# Fitting a minibinder to a bacterial DUF3168 protein

A phenylalanine on one of the target's strands marks this binding site, a largely nonpolar surface built from strands and helices. The target is a bacterial DUF3168 domain-containing protein, possibly just one domain of it, and the binder is a helical minibinder of 69 residues.

Target sequence: MSYRNQSESAMAAYLQEKVGVPVLVGLRDEVKSMPCVVVSFVSAQENPPDTGNMDIQMQIMVQSQIDEEGAPGALDVHEATVSEIDTALGSELLPSINQAGDSFHYFGKQEQSGPDRELQDMVVSEMFTITFAAALGDF

Starting binder: SMSDEETIAELKRLIRENPDKRIFIFFDLIFVLDAIRRKDAGEISEEEAREKIEKIMNNPLAEILAADN

Co-folded model of the target and the binder:
Amino acid sequence: MSYRNQSESAMAAYLQEKVGVPVLVGLRDEVKSMPCVVVSFVSAQENPPDTGNMDIQMQIMVQSQIDEEGAPGALDVHEATVSEIDTALGSELLPSINQAGDSFHYFGKQEQSGPDRELQDMVVSEMFTITFAAALGDF
Amino acid sequence: SMSDEETIAELKRLIRENPDKRIFIFFDLIFVLDAIRRKDAGEISEEEAREKIEKIMNNPLAEILAADN
């Protein structure tokens, strides 16, 4: 099992406690129903090189099928799920990490891109991009 | 059982000693810190926090440390 899947699984387990829709691990899980949340590990880079300082990026995407015939209320569930993710990351997890990072001097700035709404066919997707800047070499 | 501070120190040690796995252990540390914060804020009990932390330390962390990658 790659470290990508393990990191995705840890985040997915956290988010599953916070939302009422299925939370899937990026490339390994098949989308069987919508709305759903998909967690994908994007990158980890040492920056600057040879410092132990890591830029780590993950994506969290809320996907919903909006179909006027089949899904009254699907957009409401989508927007609730987006709000729950925003709260779980921005109001709960990231402040916890930032507070502890000040105490431990090893967490860098965390960034969360807001939801990007994209309509493709009858699917709407909103995506959070989370960046951790962590001084893991200083442990 | 370990105190919160001892648990954090152990995870930091594991990150230091396992550079090929430090990103995985970092995510375990994040969710341990969240459990501690929720306990300190009164959102969950000490027992609930201990169970969450033990689940992380005994399953995902043990699997990470055993993996070849």

That phenylalanine is target Phe132, and the binder's second helix meets it with Phe26, Phe27 and Ile30. All structures and binding outcomes here are predictions, with no experimental measurements behind them.

Each variant is made from the template, the best design so far. Target residues are always identified as such, and all others belong to the binder.

## 1. Positions 22 and 27

Problem: Do p.Arg22Glu and p.Phe27Met make the binder less effective?

Solution: Yes, it is predicted to be less effective, so the template stays. Arg22 rests on target Leu136, and Phe27 on target Ser7, Ile56, Met58 and Phe132. The variant cannot be placed reliably, leaving open whether the charge reversal or the lost ring matters more.

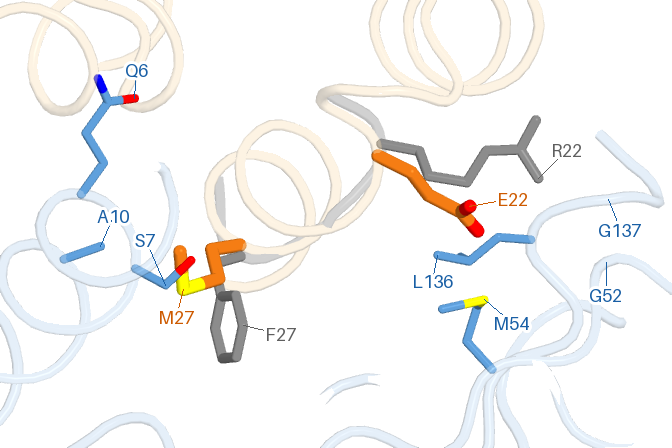
Mutations p.Arg22Glu and p.Phe27Met overlaid on the template's pose, with old side chains gray, new ones orange and target residues, including Ser7 and Leu136, blue. The close-ups each come from a single predicted structure, whose polar contacts are dashed; the text follows the consensus of the predictions, so the two can differ.

## 2. Positions 27 and 30

Problem: Is the binder worse than the template after p.Phe27Leu and p.Ile30Leu?

Solution: Yes, its computed binding is worse, and neither mutation is kept. Both original residues touch target Phe132, with Ile30 also reaching target Leu93 and Ile97. No dependable pose emerges although both replacements are nonpolar, which suggests that size or shape matters too.

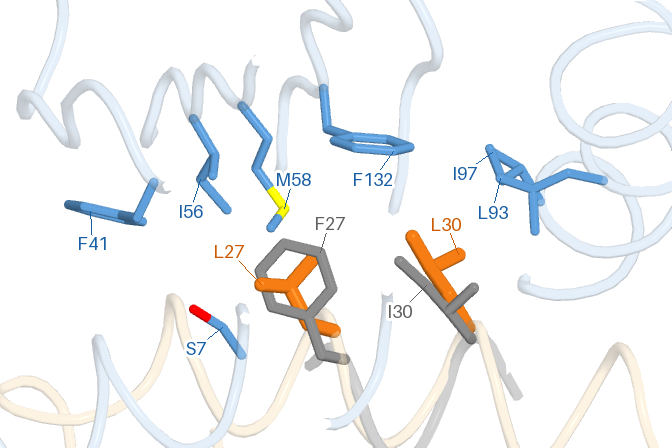
Mutations p.Phe27Leu and p.Ile30Leu with target Ile56, Met58, Ile97 and Phe132.

## 3. Positions 28 and 34

Problem: Would dropping the variant with p.Asp28Asn and p.Asp34Ser mean missing a better binder?

Solution: Yes, it is predicted to bind far better and becomes the template. Asp34 held a charge against nonpolar target Leu93, whereas Ser34 hydrogen-bonds to the backbone of target Glu92. Asp28 had no steady partner, and Asn28 only grazes target Ala10. The binder shifts, and the backbones of Asp20, Arg22 and Ile23 gain hydrogen bonds to target Gln6. Shedding carboxylates may make this helix easier to bury, though neither mutation can be credited alone.

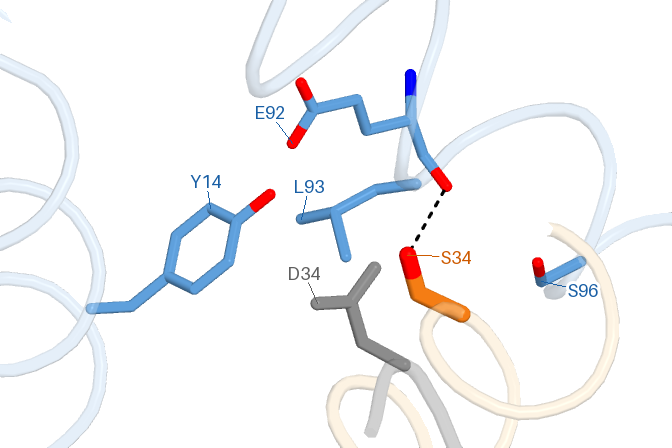
Mutation p.Asp34Ser with target Tyr14, Glu92, Leu93 and Ser96.

## 4. Positions 23, 27 and 31

Problem: Is the combination of p.Ile23Glu, p.Phe27Leu and p.Phe31Tyr a gain or a loss?

Solution: Seemingly a large loss in predicted binding. In the template, Ile23 lies against target Tyr3 and Ile56, Phe27 reaches target Met11 and Phe132, and Phe31 meets target Ala10, Tyr14 and Leu93. Adding polar groups and shrinking a side chain plausibly spoils this packing, but there is no trustworthy pose to check.

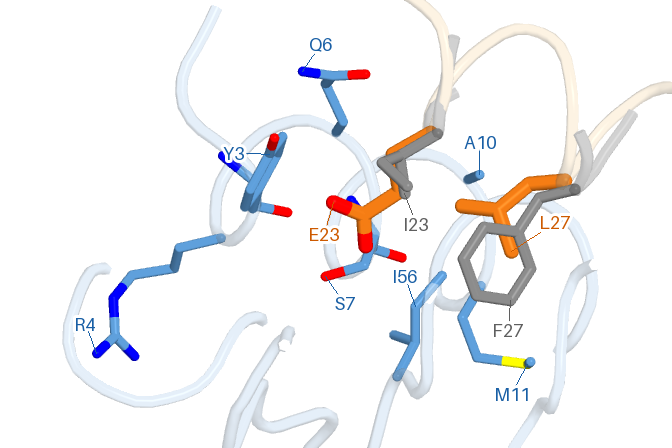
Mutations p.Ile23Glu and p.Phe27Leu overlaid on the template's pose, with target Tyr3, Met11 and Ile56.

## 5. Positions 20, 24 and 54

Problem: Do p.Asp20Glu, p.Phe24Glu and p.Glu54Arg render the binder less effective?

Solution: Yes, far less effective, as modelled. Loop residue 20 keeps its backbone bond to target Gln6, and position 54 in the third helix has no stable contact either way. Glu24 still touches target Gln6 but loses Phe24's backbone bond to it and the packing against target Ala10, making it the likeliest cause.

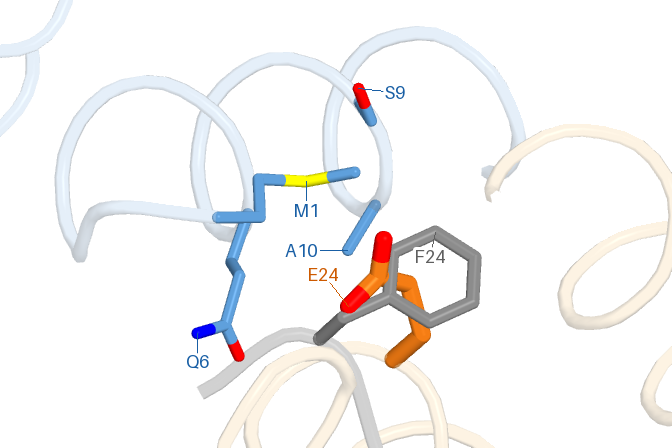
Mutation p.Phe24Glu with target Gln6, Ser9 and Ala10.

## 6. Positions 22 and 26

Problem: After p.Arg22His and p.Phe26Tyr, is binding worse than the template's?

Solution: Yes, it is expected to be far worse. His22 gives up Arg22's salt bridge to target Glu46 and bonds to the backbone of target Gly52. Tyr26 leaves target Phe132 and Leu136 for target Ala100 and Tyr106 as the binder shifts. Its hydroxyl may be unwelcome where the plain ring sat.

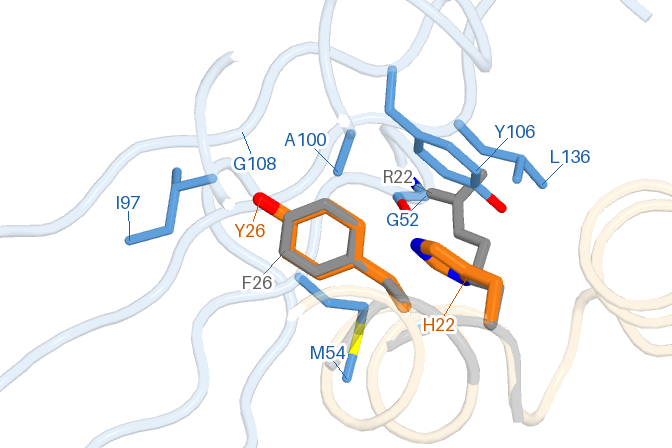
Mutations p.Arg22His and p.Phe26Tyr, with the template overlaid on the new pose, near target Gly52, Ala100 and Tyr106.

## 7. Positions 21, 26 and 31

Problem: Would setting aside p.Lys21Arg, p.Phe26Trp and p.Phe31Ala cost us a better binder?

Solution: No, predicted binding declines sharply. Either loop residue at 21 just brushes target Gln6. The bulkier Trp26 loses target Phe132, and Ala31 keeps none of Phe31's packing. The pose moves and Phe27 parts from target Ser7 and Met58, perhaps because one spot is overfilled and another left empty.

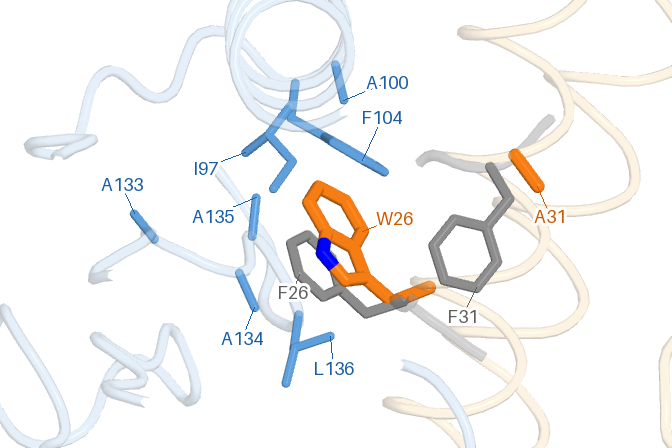
Mutations p.Phe26Trp and p.Phe31Ala with target Ile97, Ala134 and Leu136.

## 8. Positions 22 and 26

Problem: Would you call p.Arg22Gln with p.Phe26Asn a gain or a loss?

Solution: The prediction is a large loss, with no convincing placement. Glutamine lacks the charge for Arg22's salt bridge to target Glu46. Small, polar asparagine seems a poor substitute for a ring that covers target Phe132, Ala134 and Leu136.

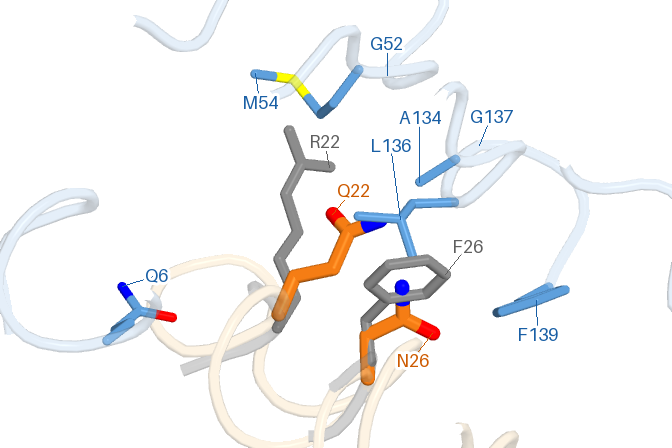
Mutations p.Arg22Gln and p.Phe26Asn overlaid on the template's pose, with target Gln6, Ala134 and Leu136.

## 9. Positions 24 and 38

Problem: Do p.Phe24Met and p.Arg38Gln weaken the binder?

Solution: Yes, its computed binding is much weaker. Met24 trades the ring's contact with target Ala10 for target Tyr3, and the backbone bonds to target Gln6 disappear. Gln38 loses Arg38's salt bridge to target Glu92. Both ends of the second helix thus lose polar contacts, and either could matter.

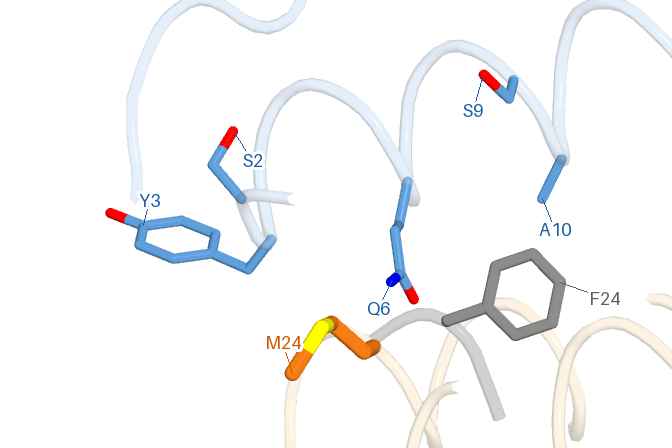
Mutation p.Phe24Met with target Tyr3, Gln6 and Ala10.

## 10. Positions 26 and 27

Problem: Does the binder fall behind the template with p.Phe26Thr and p.Phe27Tyr?

Solution: Yes, far behind in predicted binding, and its position is uncertain. The template's rings together cover target strand residues Ile56, Met58, Phe132 and Ala134. Threonine probably fills too little space, while tyrosine may push a hydroxyl into nonpolar surroundings.

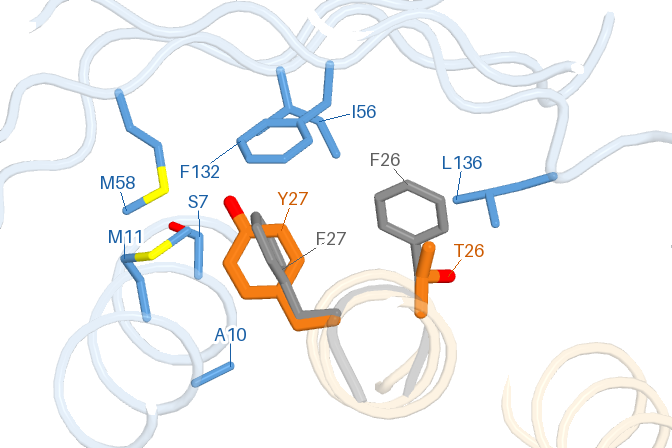
Mutations p.Phe26Thr and p.Phe27Tyr overlaid on the template's pose, with target Ile56, Met58 and Phe132.

## 11. Positions 20 and 22

Problem: If we discard p.Asp20Ile with p.Arg22Val, do we miss a better binder?

Solution: No, modelled binding falls steeply, and no clear pose remains. Both original residues bond to target Gln6 through their backbones, and Arg22 also pairs with target Glu46. Valine removes that charge, and branched nonpolar side chains might distort the turn into the second helix.

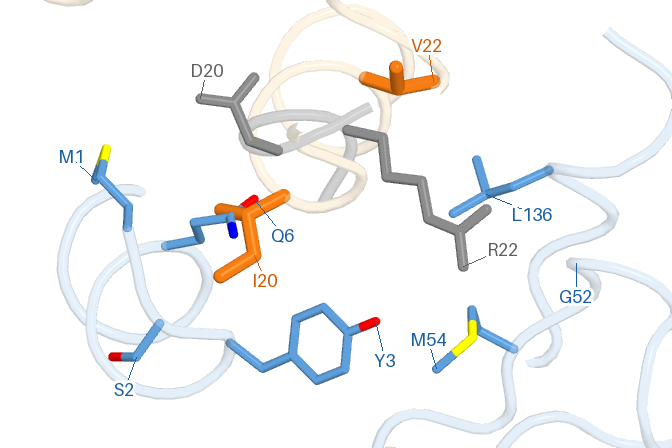
Mutations p.Asp20Ile and p.Arg22Val overlaid on the template's pose, with target Gln6, Met54 and Leu136.

## 12. Positions 24, 27 and 31

Problem: Do p.Phe24Ala, p.Phe27Asp and p.Phe31Gln add up to a gain or a loss?

Solution: A large loss, by prediction. The original rings line the target helix that carries Gln6, Ala10 and Tyr14. The variant has no reliable pose, but it presumably forfeits that packing and would have to bury a charge at position 27.

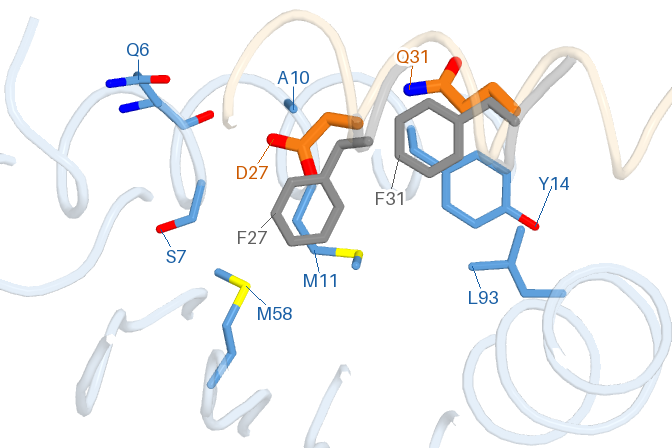
Mutations p.Phe27Asp and p.Phe31Gln overlaid on the template's pose, with target Ala10, Met11 and Tyr14.

## 13. Positions 38 and 55

Problem: Is the binder made less effective by p.Arg38Asn and p.Lys55Asn?

Solution: Yes, it is expected to be far less effective. Arg38 forms a salt bridge with target Glu92, and Lys55, in the third helix, forms one with target Glu17. Neither short, neutral asparagine holds a contact. Charge pairing beside the nonpolar patch appears valuable, although the bridges are not tested separately.

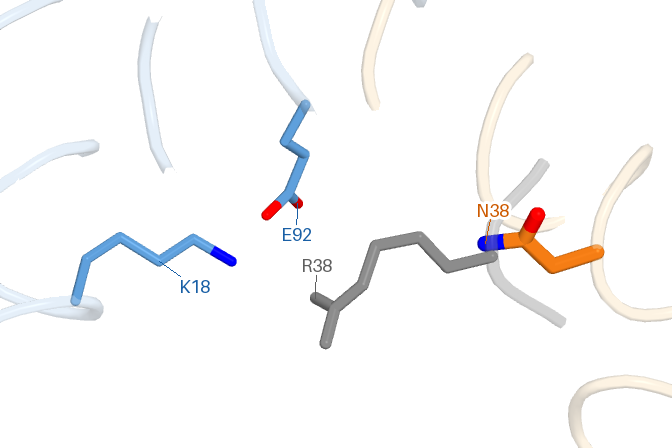
Mutation p.Arg38Asn with target Lys18 and Glu92.

## 14. Positions 20 and 31

Problem: Is this a worse binder than the template after p.Asp20Gly and p.Phe31Ile?

Solution: Yes, far worse in the computed comparison. Gly20 keeps the backbone bond to target Gln6 and adds one to target Met1. Ile31 retains target Tyr14 but loses target Ala10 and Leu93, suggesting that it cannot span the space as the ring does.

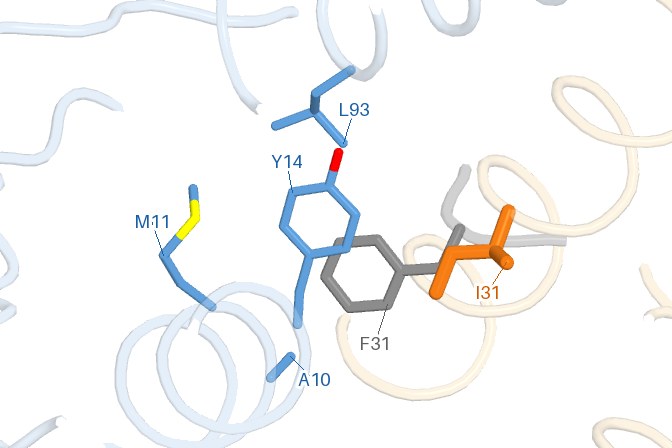
Mutation p.Phe31Ile with target Ala10, Tyr14 and Leu93.

## 15. Positions 21 and 27

Problem: Would leaving out p.Lys21Arg with p.Phe27Trp mean overlooking a better binder?

Solution: No, predicted binding declines greatly. Position 21 stays at the fringe of the interface. Trp27 keeps most of Phe27's partners and adds a hydrogen bond to target Ser7, but loses target Ile56. These modest changes do not explain so large a decline, though crowding is possible.

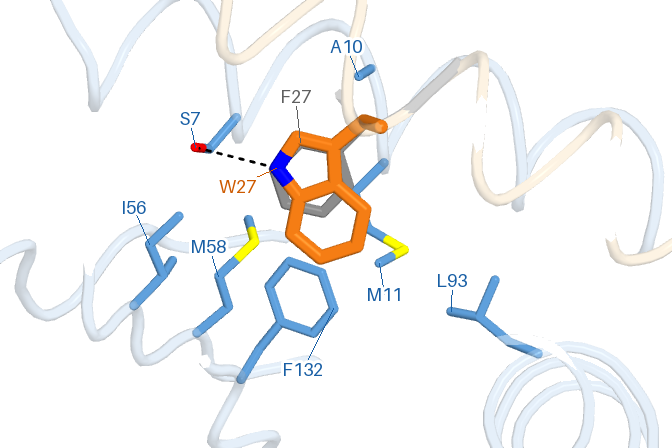
Mutation p.Phe27Trp with target Ser7, Ile56 and Phe132.

## 16. Positions 24, 34 and 59

Problem: In your view, are p.Phe24Leu, p.Ser34His and p.Asn59Val a gain or a loss?

Solution: Seemingly a loss in modelled binding. His34 keeps serine's bond to the backbone of target Glu92 and adds bonds to target Tyr14 and Ser96. Position 59 has no lasting contact before or after. Leu24 loses target Ala10, and the backbone bonds to target Gln6 vanish, which may outweigh histidine's additions.

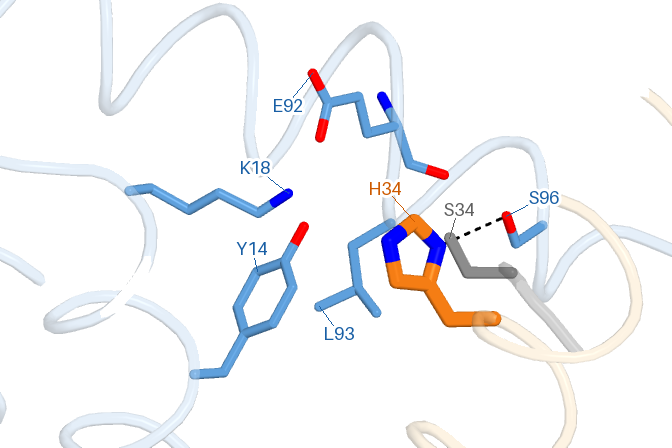
Mutation p.Ser34His with target Tyr14, Glu92 and Ser96.

## 17. Positions 28 and 34

Problem: Do p.Asn28Ser and p.Ser34Asp leave the binder less effective?

Solution: Yes, the prediction is for much poorer binding. Ser28 loses a faint contact with target Ala10. Asp34 returns to target Leu93 without serine's bond to target Glu92, and backbone bonds to target Gln6 are lost. This mirrors variant 3 and suggests that aspartate suits position 34 poorly, although position 28 again changes with it.

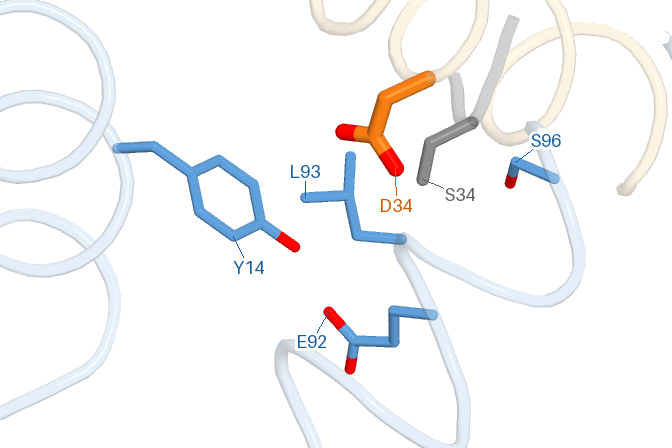
Mutation p.Ser34Asp with target Glu92, Leu93 and Ser96.

## 18. Positions 21 and 31

Problem: With p.Lys21Ser and p.Phe31Leu, does the design bind worse than the template?

Solution: Yes, it is computed to bind far worse. Ser21, like lysine, hardly touches target Gln6. Leu31 keeps only target Tyr14, as isoleucine did, and Ser34 and Arg37 lose their bonds to the target's backbone. The ring at 31 may help seat this stretch of helix.

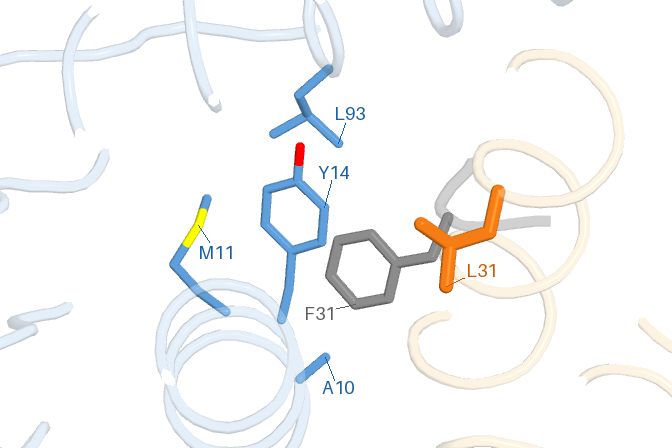
Mutation p.Phe31Leu with target Ala10, Tyr14 and Leu93.

## 19. Positions 24, 30 and 33

Problem: Would dropping p.Phe24Tyr, p.Ile30Leu and p.Leu33Met mean missing a better binder?

Solution: Yes, this variant is predicted to bind better and becomes the template. Tyr24 preserves Phe24's contacts with target Gln6 and Ala10 and extends to target Ser9, a polar neighbour that may suit tyrosine. Leu30 keeps target Ile97 and Phe132, while Met33 leaves target Ala100 and skims target Ser96. Phe26 also gains target Ile56. The improvement cannot be assigned to any one mutation.

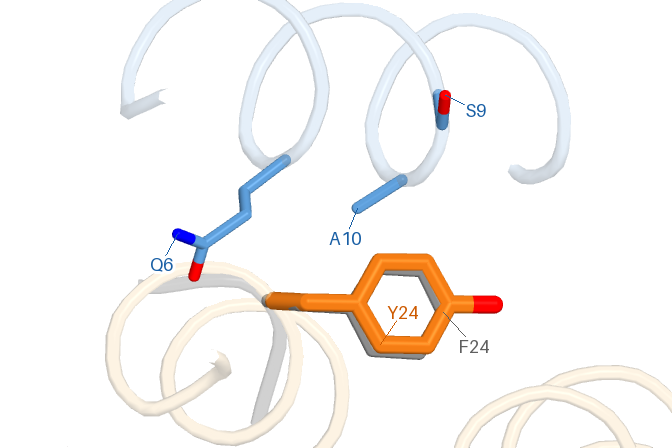
Mutation p.Phe24Tyr with target Gln6, Ser9 and Ala10.

## What the target wants

Variant 19 is the best design overall, carrying p.Phe24Tyr, p.Asp28Asn, p.Ile30Leu, p.Leu33Met and p.Asp34Ser. Its interface is modelled with confidence, and its predicted binding is far better than the starting binder's.

Final binder: SMSDEETIAELKRLIRENPDKRIYIFFNLLFVMSAIRRKDAGEISEEEAREKIEKIMNNPLAEILAADN

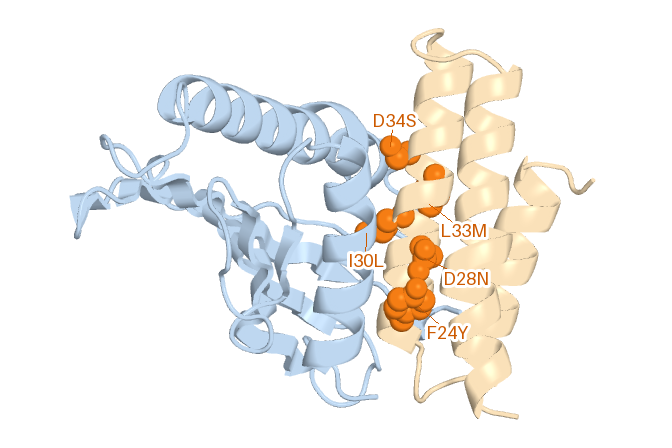
The final complex, with the target pale blue, the binder pale orange and side chains that differ from the start as orange spheres.

The predictions favor a second helix with phenylalanine at positions 26, 27 and 31. Phe26 covers target Ile56, Ala134 and Leu136, Phe27 reaches target Met11, Met58 and Phe132, and Phe31 spans target Ala10, Tyr14 and Leu93. Every variant replacing one of them fares worse, though always with other mutations present. Isoleucine at 23 and leucine or isoleucine at 30 complete the nonpolar face.

Around that face, they favor tyrosine or phenylalanine at 24, with the nearby backbone bonded to target Gln6, and neutral Asn28 together with Ser34, which bonds to the backbone of target Glu92. They also favor keeping Arg22 beside target Leu136, and positive side chains at 38 and 55 to pair with target Glu92 and Glu17. The changes they disfavor are resizing the central rings or making them polar, removing the ring at 24, placing aspartate at 34 and giving up the flanking salt bridges.